The binder covers a surface made mostly of strands, where nonpolar side chains lie among glutamates, with helical residues alongside. This surface belongs to a DUF3168 domain-containing protein from Bacillales, and the binder is a nanobody.

Target: MDFEEALRAELVTIDGLSNKVFPLNATEGTKPPYIIYVSSEGIQDKTLDGYQSNKEAPCEINIVHNSYENLKSMTKQVLDKIVSFEGRVIGKDGPFIQELSYDKPIELYENEISAYRSVINFTVNF

Starting nanobody: DVQLVESGGGLVQPGGSLRLSCAASGRTDSVAILGWFRQAPGKEREFIGAIDYDGDHTYYALSEYGRFTISRDNSKNTLYLQMNSLRPEDTAVYYCAAQNEGYIGKEGKWEYWGQGTLVTVSS

The predicted pose of the binder on its target:
């Protein structure tokens, strides 16, 4: 299981999100709440497995909700989940997360869907 | 490379309006998201909002919501920031920025920056 598959497998365990976690974009017609994740895989040569000091994966999680109060609550649950990654294998057979760091969530309003969005940027080493 | 040039800054009275422009040129076909930032003297650079390259979605920092509007010229590589009900606290250098990756976040993920255009709100 690669990192993105493992990330999704972990996020769907959060209450209310079992069918609401999407890569890049939500399925058309999906109503909030939902989560979108974006990750750029280590773009450097895959032949560097096990030799490189720069196996970093920057990730962005976007939480979308119609209610600001519920957005804050879900953001907390997502943060708690990703903090739990450090020092374990994520997903069923995913990568072992050696280190994790994250930025303070950024709160936005997305005009076209009249919804609140919370953006969590984090970086994992594995 | 992507080149960004802001214009439209100047002196405006409190309560006034101003529209800033950002002309994007170069390898703009790789740009995923365009955004506006500002920096007041002695303060950190502040995110205002962003628009994805296709123009389908606009995103606004909650602290700036309601007075500013981001838009694009679909036939040209021009980004706009419409600012209404301006206040002296809006005095800052305004920057246009772009990134190839589509991350919405802090300035460290934005790869290309303009040189800025000064907006002064004063009577």
């Amino acid at each position: 299981m690669d990192f993105e598959e493992a990330l999704r497998a972990e996020l769907v365990t959060i209450d209310g999100l079992s069918n609401k976690v999407f890569p890049l974009n939500a399925t058309e017609g999906t109503k909030p709440p939902y989560i979108i994740y974006v990750s750029s895989e280590g773009i450097q040569d895959k032949t560097l497995d096990g030799y490189q000091s720069n196996k970093e994966a920057p990730c962005e999680i976007n939480i979308v909700h119609n209610s600001y109060e519920n957005l804050k609550s879900m953001t907390k649950q997502v943060l708690d989940k990703i903090v739990s990654f450090e020092g374990r294998v994520i997903g069923k057979d995913g990568p072992f997360i050696q280190e994790l760091s994250y930025d303070k969530p950024i709160e936005l309003y997305e005009n076209e869907i009249s919804a609140y969005r919370s953006v969590i940027n984090f970086t994992v080493n594995f | 490379d992507v080149q960004l040039v802001e214009s439209g800054g100047g002196l405006v009275q409190p309560g006034g309006s101003l529209r800033l422009s950002c002309a994007a040129s170069g390898r703009t076909d790789s740009v995923a998201i365009l955004g506006w930032f500002r920096q007041a003297p002695g303060k950190e650079r502040e995110f205002i909002g962003a628009i994805d390259y296709d123009g389908d979605h606009t995103y606004y920092a909650l602290s700036e919501y309601g007075r500013f509007t981001i838009s694009r010229d679909n036939s040209k590589n021009t980004l706009y920031l419409q600012m209404n009900s301006l206040r002296p606290e809006d005095t800052a250098v305004y920057y246009c920025a772009a990134q190839n990756e589509g991350y919405i976040g802090k300035e460290g993920k934005w790869e290309y920056w303009g040189q800025g255009t000064l907006v002064t709100v004063s009577s």

Every structure and outcome here is computed, and none has been tested in the laboratory. Numbering runs sequentially along each chain, without an antibody scheme. Each candidate changes binder residues in the baseline, the best design so far, and is compared with it.

## Positions 58 and 109

Thr58 in CDR2 hydrogen-bonds to target Asn111 and Glu112, and Lys109 in CDR3 to target Asn121. What happens with asparagine in place of each?

Result: Predicted affinity decreases, and the baseline stays. No reliable pose emerges to explain why, though asparagine lacks both threonine's methyl group and lysine's reach.

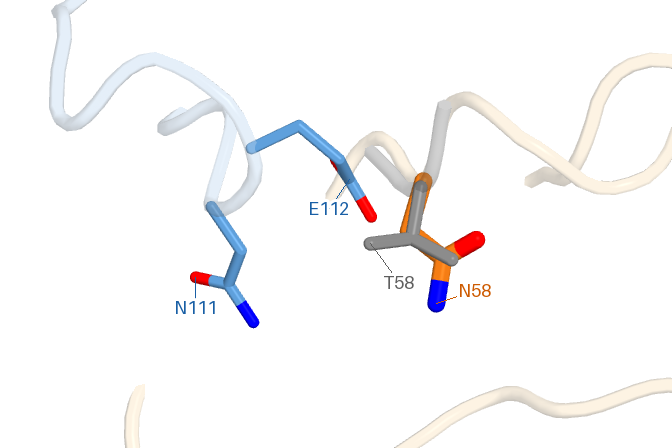
Asparagine (orange) in place of Thr58 (gray), with target Asn111 and Glu112 (blue). Each close-up shows one of several predicted models, with close polar atoms joined by dashes; the text follows the consensus of the predictions, so the two can differ.

## Positions 57 and 58

His57 in CDR2 hydrogen-bonds to target Glu110. What about lysine in place of His57, with asparagine in place of Thr58 beside target Asn111 and Glu112?

Result: The pair is predicted to diminish binding. A positive charge might seem suited to these glutamates, but the pose is too uncertain to show any pairing.

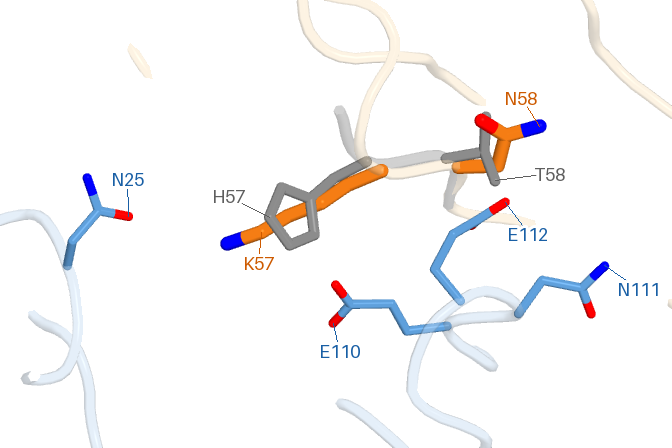
Lysine in place of His57 and asparagine in place of Thr58, near target Glu110, Asn111 and Glu112.

## Positions 59 and 109

Tyr59 in CDR2 rests against target Glu110 and Arg117, while Lys109 bonds to target Asn121. How do aspartate in place of Tyr59 and histidine in place of Lys109 fare?

Result: Predicted affinity decreases sharply, with no dependable pose. Aspartate may be costly because it removes a ring and brings negative charge near Glu110, but histidine could contribute.

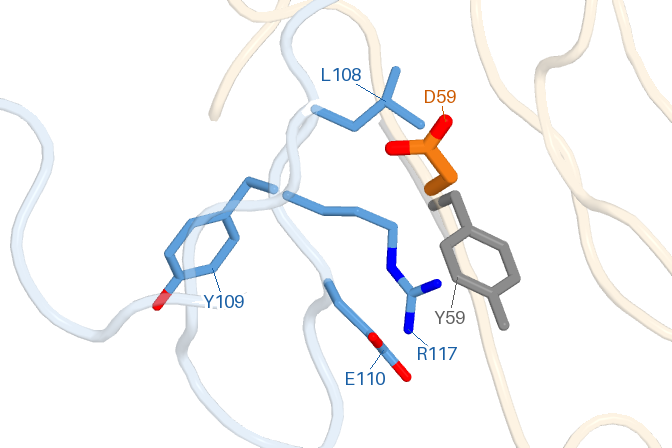
Aspartate in place of Tyr59, laid onto the earlier pose, near target Glu110 and Arg117.

## Positions 58 and 104

The backbone of CDR3's Ile104 hydrogen-bonds to target Glu60, and Thr58 holds target Asn111 and Glu112. What follows from methionine in place of Thr58 and leucine in place of Ile104?

Result: This is predicted to diminish binding, and the new contacts are uncertain. Methionine's lack of a hydroxyl is one possible cause.

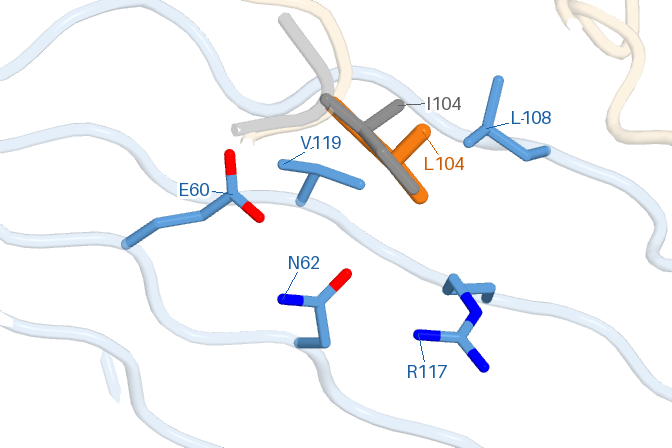
Leucine in place of Ile104, near target Glu60 and Leu108.

## Positions 105 and 106

In CDR3, Gly105 only grazes target Glu60, Ile106 and Asn121, and Lys106 hardly reaches that same isoleucine. What do valine in place of Gly105 and asparagine in place of Lys106 do?

Result: Predicted affinity increases, and this becomes the baseline. Both backbones now hydrogen-bond to Glu60. Val105 nestles against target Glu60, Ile106 and Val119, while Asn106 touches and hydrogen-bonds to target Asn121. Together they probably seat the loop more closely, covering nonpolar surface that glycine leaves open.

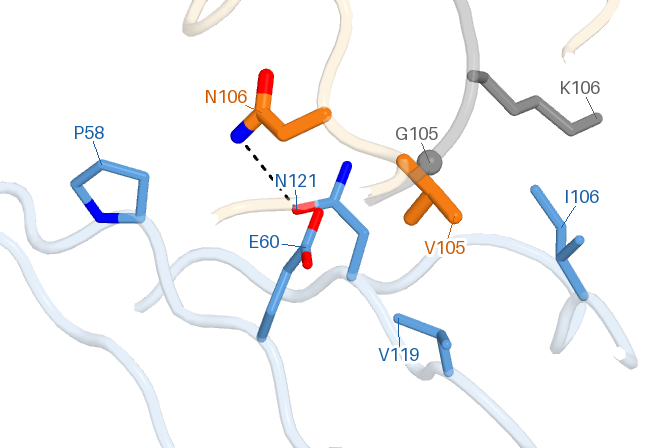
Valine in place of Gly105 and asparagine in place of Lys106, with target Glu60, Ile106, Val119 and Asn121.

## Positions 57 and 104

His57 bonds to target Glu110, and Ile104's backbone to target Glu60. What if we put serine in place of His57 and leucine in place of Ile104?

Result: The changes are predicted to boost binding, and both carry forward. Ser57 only brushes target Glu110 and Glu112, and Leu104 keeps the backbone bond. These contacts do not explain the gain.

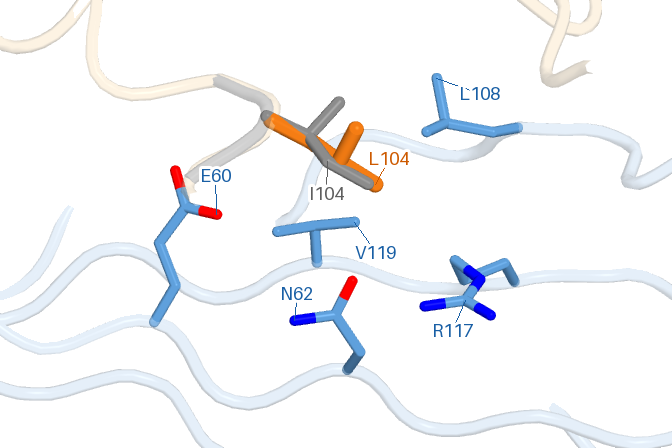
Leucine in place of Ile104, with target Glu60, Leu108 and Val119.

## Positions 101 and 103

In CDR3, Glu101 skims target Leu24, Val38 and Ser40. Tyr103 lies on target Val38, Ser39, Cys59 and Glu60, hydrogen-bonding to the backbones of Ser40 and Pro58. What comes of threonine in place of Glu101 and phenylalanine in place of Tyr103?

Result: Predicted affinity increases, giving a new baseline. Phe103 gives up the hydrogen bonds but sits against all of tyrosine's partners, Thr101 grazes Val38, and Leu104 now meets target Leu108. The patch may prefer a nonpolar ring, though removing Glu101's charge could also help.

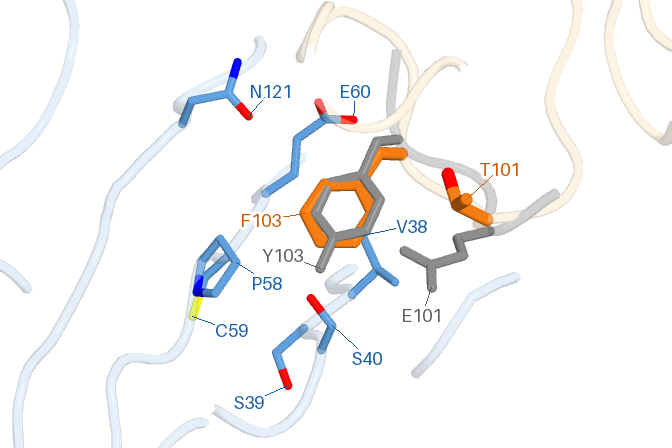
Threonine in place of Glu101 and phenylalanine in place of Tyr103, with target Val38, Ser40, Pro58 and Glu60.

## Positions 58 and 103

Thr58 bonds to target Asn111 and Glu112, and Phe103 covers the patch around target Val38 and Pro58. How do alanine in place of Thr58 and leucine in place of Phe103 compare?

Result: Predicted affinity decreases greatly, and no trustworthy pose remains. Losing the hydroxyl, the broad ring or both may be responsible.

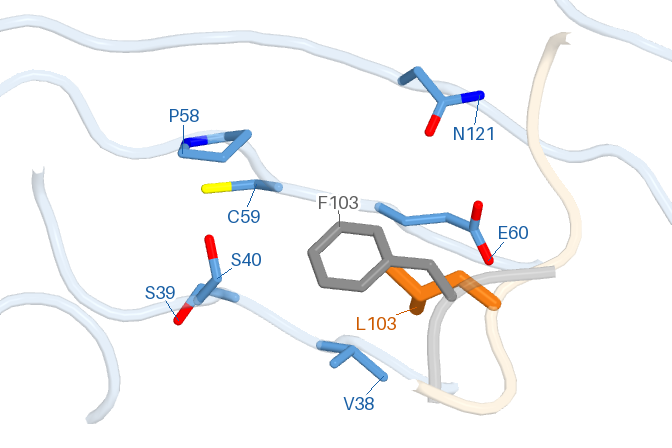
Leucine in place of Phe103, near target Val38, Pro58 and Glu60.

## Positions 103 and 109

In this baseline Lys109 hydrogen-bonds to target Ser40 and leans on target Pro58, both also touched by Phe103. What about asparagine in place of Phe103 and serine in place of Lys109?

Result: They are predicted to diminish binding markedly. The pose is unresolved, but short polar side chains would plausibly leave this patch uncovered.

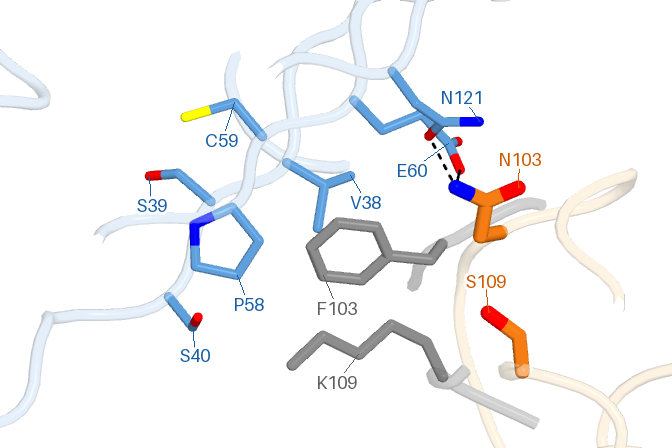
Asparagine in place of Phe103 and serine in place of Lys109, near target Ser40 and Pro58.

## Positions 106 and 109

Asn106 touches target Asn121 and bonds through its backbone to target Glu60, while Lys109 meets target Ser40 and Pro58. What happens with glutamine in place of Asn106 and isoleucine in place of Lys109?

Result: Predicted affinity decreases steeply. Gln106 still touches Asn121 but loses the backbone bond, and Ile109 finds no lasting contact. CDR3 probably loosens at both points.

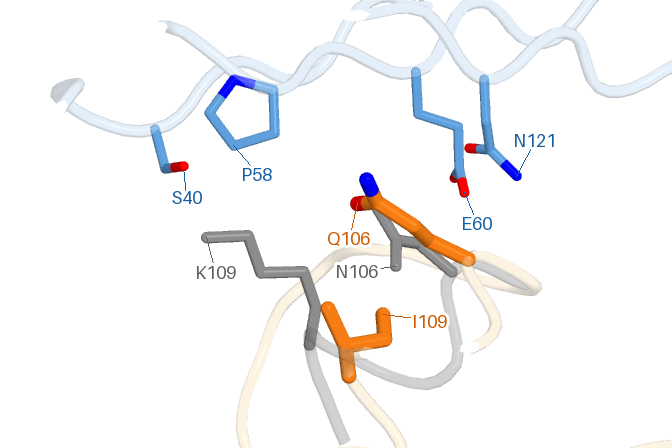
Glutamine in place of Asn106 and isoleucine in place of Lys109, with target Ser40, Pro58, Glu60 and Asn121.

## Positions 57 and 104 again

Ser57 brushes target Glu110 and Glu112, while Leu104 bonds to target Glu60 and touches target Leu108. What does tyrosine in place of each do?

Result: The pair is predicted to diminish binding substantially. Tyr57 bonds to Glu110 and gains packing, but Tyr104 trades its backbone bond and Leu108 contact for packing against target Val38 and Glu60. Phe103 loses Val38, suggesting that the added ring displaces it.

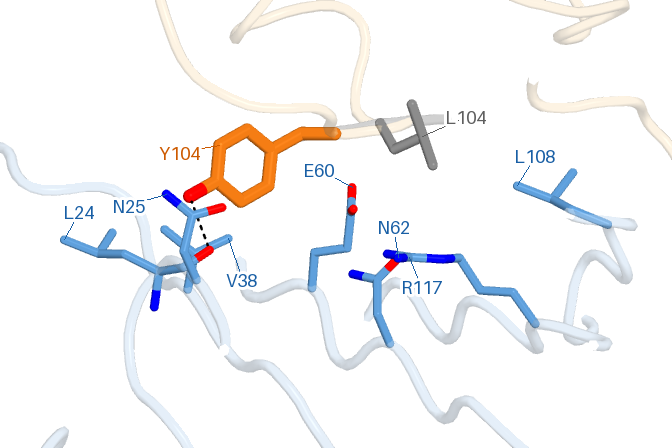
Tyrosine in place of Leu104, with target Val38, Glu60 and Leu108.

## Positions 58 and 105

Thr58 bonds to target Asn111 and Glu112 and rests on the latter. Val105 bonds to target Glu60 and covers target Ile106, Leu108 and Val119. How do serine in place of Thr58 and histidine in place of Val105 fare?

Result: Predicted affinity decreases sharply. Ser58 keeps the hydrogen bonds but not the packing. His105 leaves valine's partners for target Asn121, and backbone bonds from binder Asn106 and Leu62 disappear. Histidine may be too large and polar for valine's site.

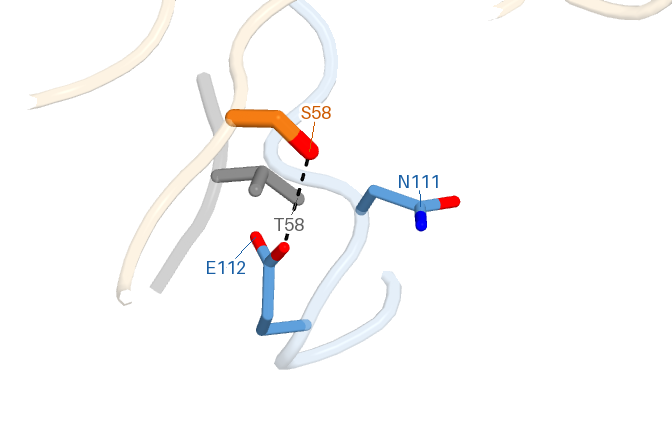
Serine in place of Thr58, with target Asn111 and Glu112.

## Positions 103 and 104

Phe103 spans the patch from target Val38 to Glu60, and Leu104 contacts target Glu60 and Leu108. What follows from asparagine in place of Phe103 and glutamate in place of Leu104?

Result: This is predicted to diminish binding severely, without a credible pose. Lost nonpolar contact and repulsion from Glu60 are both plausible causes.

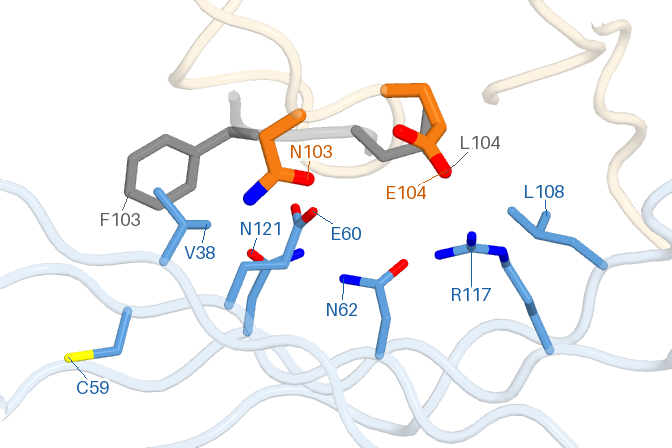
Asparagine in place of Phe103 and glutamate in place of Leu104, laid onto the earlier pose, near target Val38, Glu60 and Leu108.

## Positions 31 and 56

Val31 in CDR1 has no consistent target contact, and Asp56 in CDR2 scarcely reaches target Glu112. What about isoleucine in place of Val31 and glycine in place of Asp56?

Result: Predicted affinity is essentially unchanged, so the baseline stays. Both positions remain peripheral, which probably explains it. Ser57 gains a bond to target Glu110, while Thr58 loses its packing against Glu112.

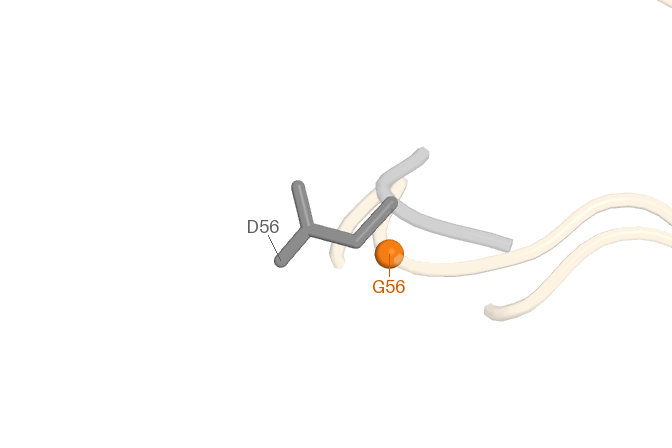
Glycine in place of Asp56, with no target residue close enough to draw.

## Positions 58 and 59

Thr58 holds target Asn111 and Glu112, and Tyr59 lies against target Glu110 and Arg117. What comes of asparagine in place of Thr58 and arginine in place of Tyr59?

Result: Predicted affinity decreases. Asn58 keeps only the backbone bond to Asn111. Arg59 forms a salt bridge with Glu110 but sits near the positive Arg117, so repulsion and the lost Glu112 bonds may outweigh it.

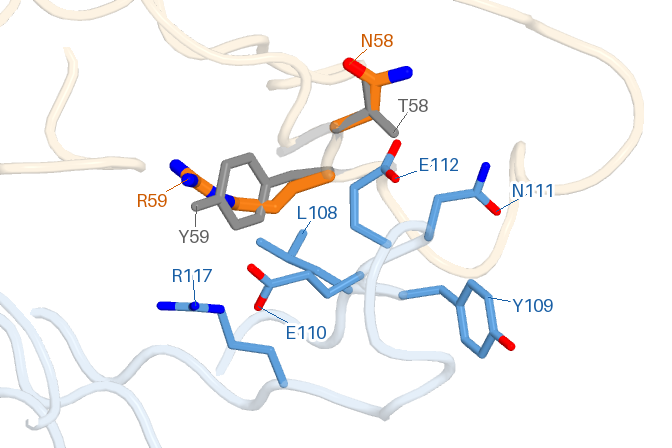
Asparagine in place of Thr58 and arginine in place of Tyr59, with target Glu110, Asn111, Glu112 and Arg117.

## Positions 56 and 104

Asp56 grazes target Glu112, and Leu104 engages target Glu60 and Leu108. What if we put arginine in place of Asp56 and tyrosine in place of Leu104?

Result: Together they are predicted to diminish binding greatly. Arg56 meets Glu112, but Thr58 loses its hold there. Tyr104 bonds to the backbone of target Leu24, again giving up the Glu60 bond and Leu108. The added bulk seems to disturb both loops.

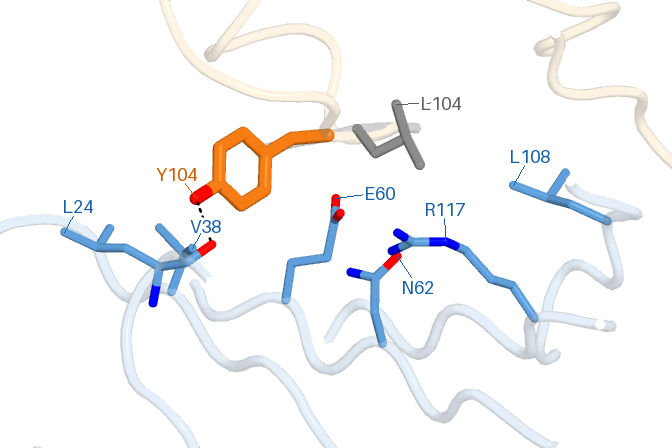
Tyrosine in place of Leu104, with target Leu24, Val38 and Glu60.

## Positions 57 and 102

Ser57 lightly touches target Glu110 and Glu112, as CDR3's Gly102 does target Val38 and Glu60. How do threonine in place of Ser57 and proline in place of Gly102 compare?

Result: Predicted affinity decreases markedly. Thr57 rests on Glu110, and Pro102 makes no stable contact. Phe103 loses target Pro58, and Leu104 loses target Leu108, perhaps because proline restricts a loop shape that glycine allows.

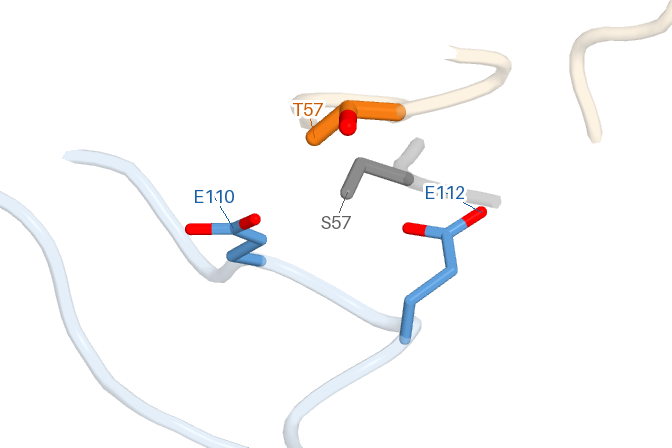
Threonine in place of Ser57, with target Glu110 and Glu112.

## What the target wants

The best design carries Ser57, Thr101, Phe103, Leu104, Val105 and Asn106. Its interface is modelled with confidence, and its predicted affinity is far above that of the start.

Final nanobody: DVQLVESGGGLVQPGGSLRLSCAASGRTDSVAILGWFRQAPGKEREFIGAIDYDGDSTYYALSEYGRFTISRDNSKNTLYLQMNSLRPEDTAVYYCAAQNTGFLVNEGKWEYWGQGTLVTVSS

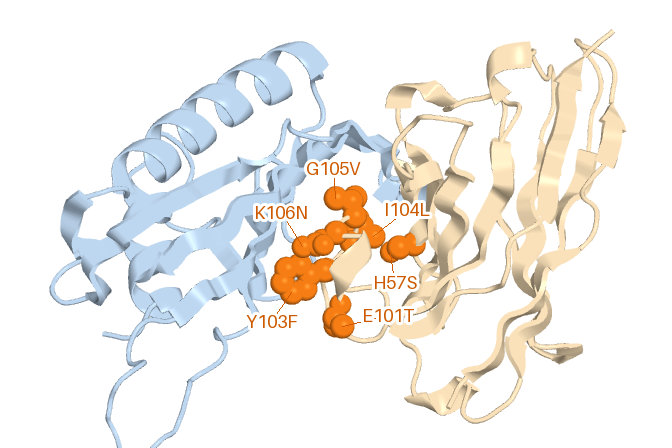
The final complex, with the target pale blue, the binder pale orange and side chains that differ from the start as orange spheres.

Because the changes come in pairs, preferences at single positions are inferences. In CDR3, the predictions favor phenylalanine at 103 over target Val38 and Pro58, with aliphatic residues at 104 and 105 over target Ile106, Leu108 and Val119. They also favor asparagine at 106, lysine at 109, and a loop that bonds the backbone of 104 to 106 to target Glu60.

In CDR2 they favor a small residue at 57, threonine at 58 against target Asn111 and Glu112, and tyrosine at 59. The binder's framework residues Phe47, Tyr60, Leu62 and Tyr65, never varied here, complete the interface around target Glu107 to Tyr109. The predictions argue against losing the ring at 103, placing rings at 104 or 105, putting acids at 59 or 104 or proline at 102, and gaining side-chain contacts at the cost of backbone hydrogen bonds.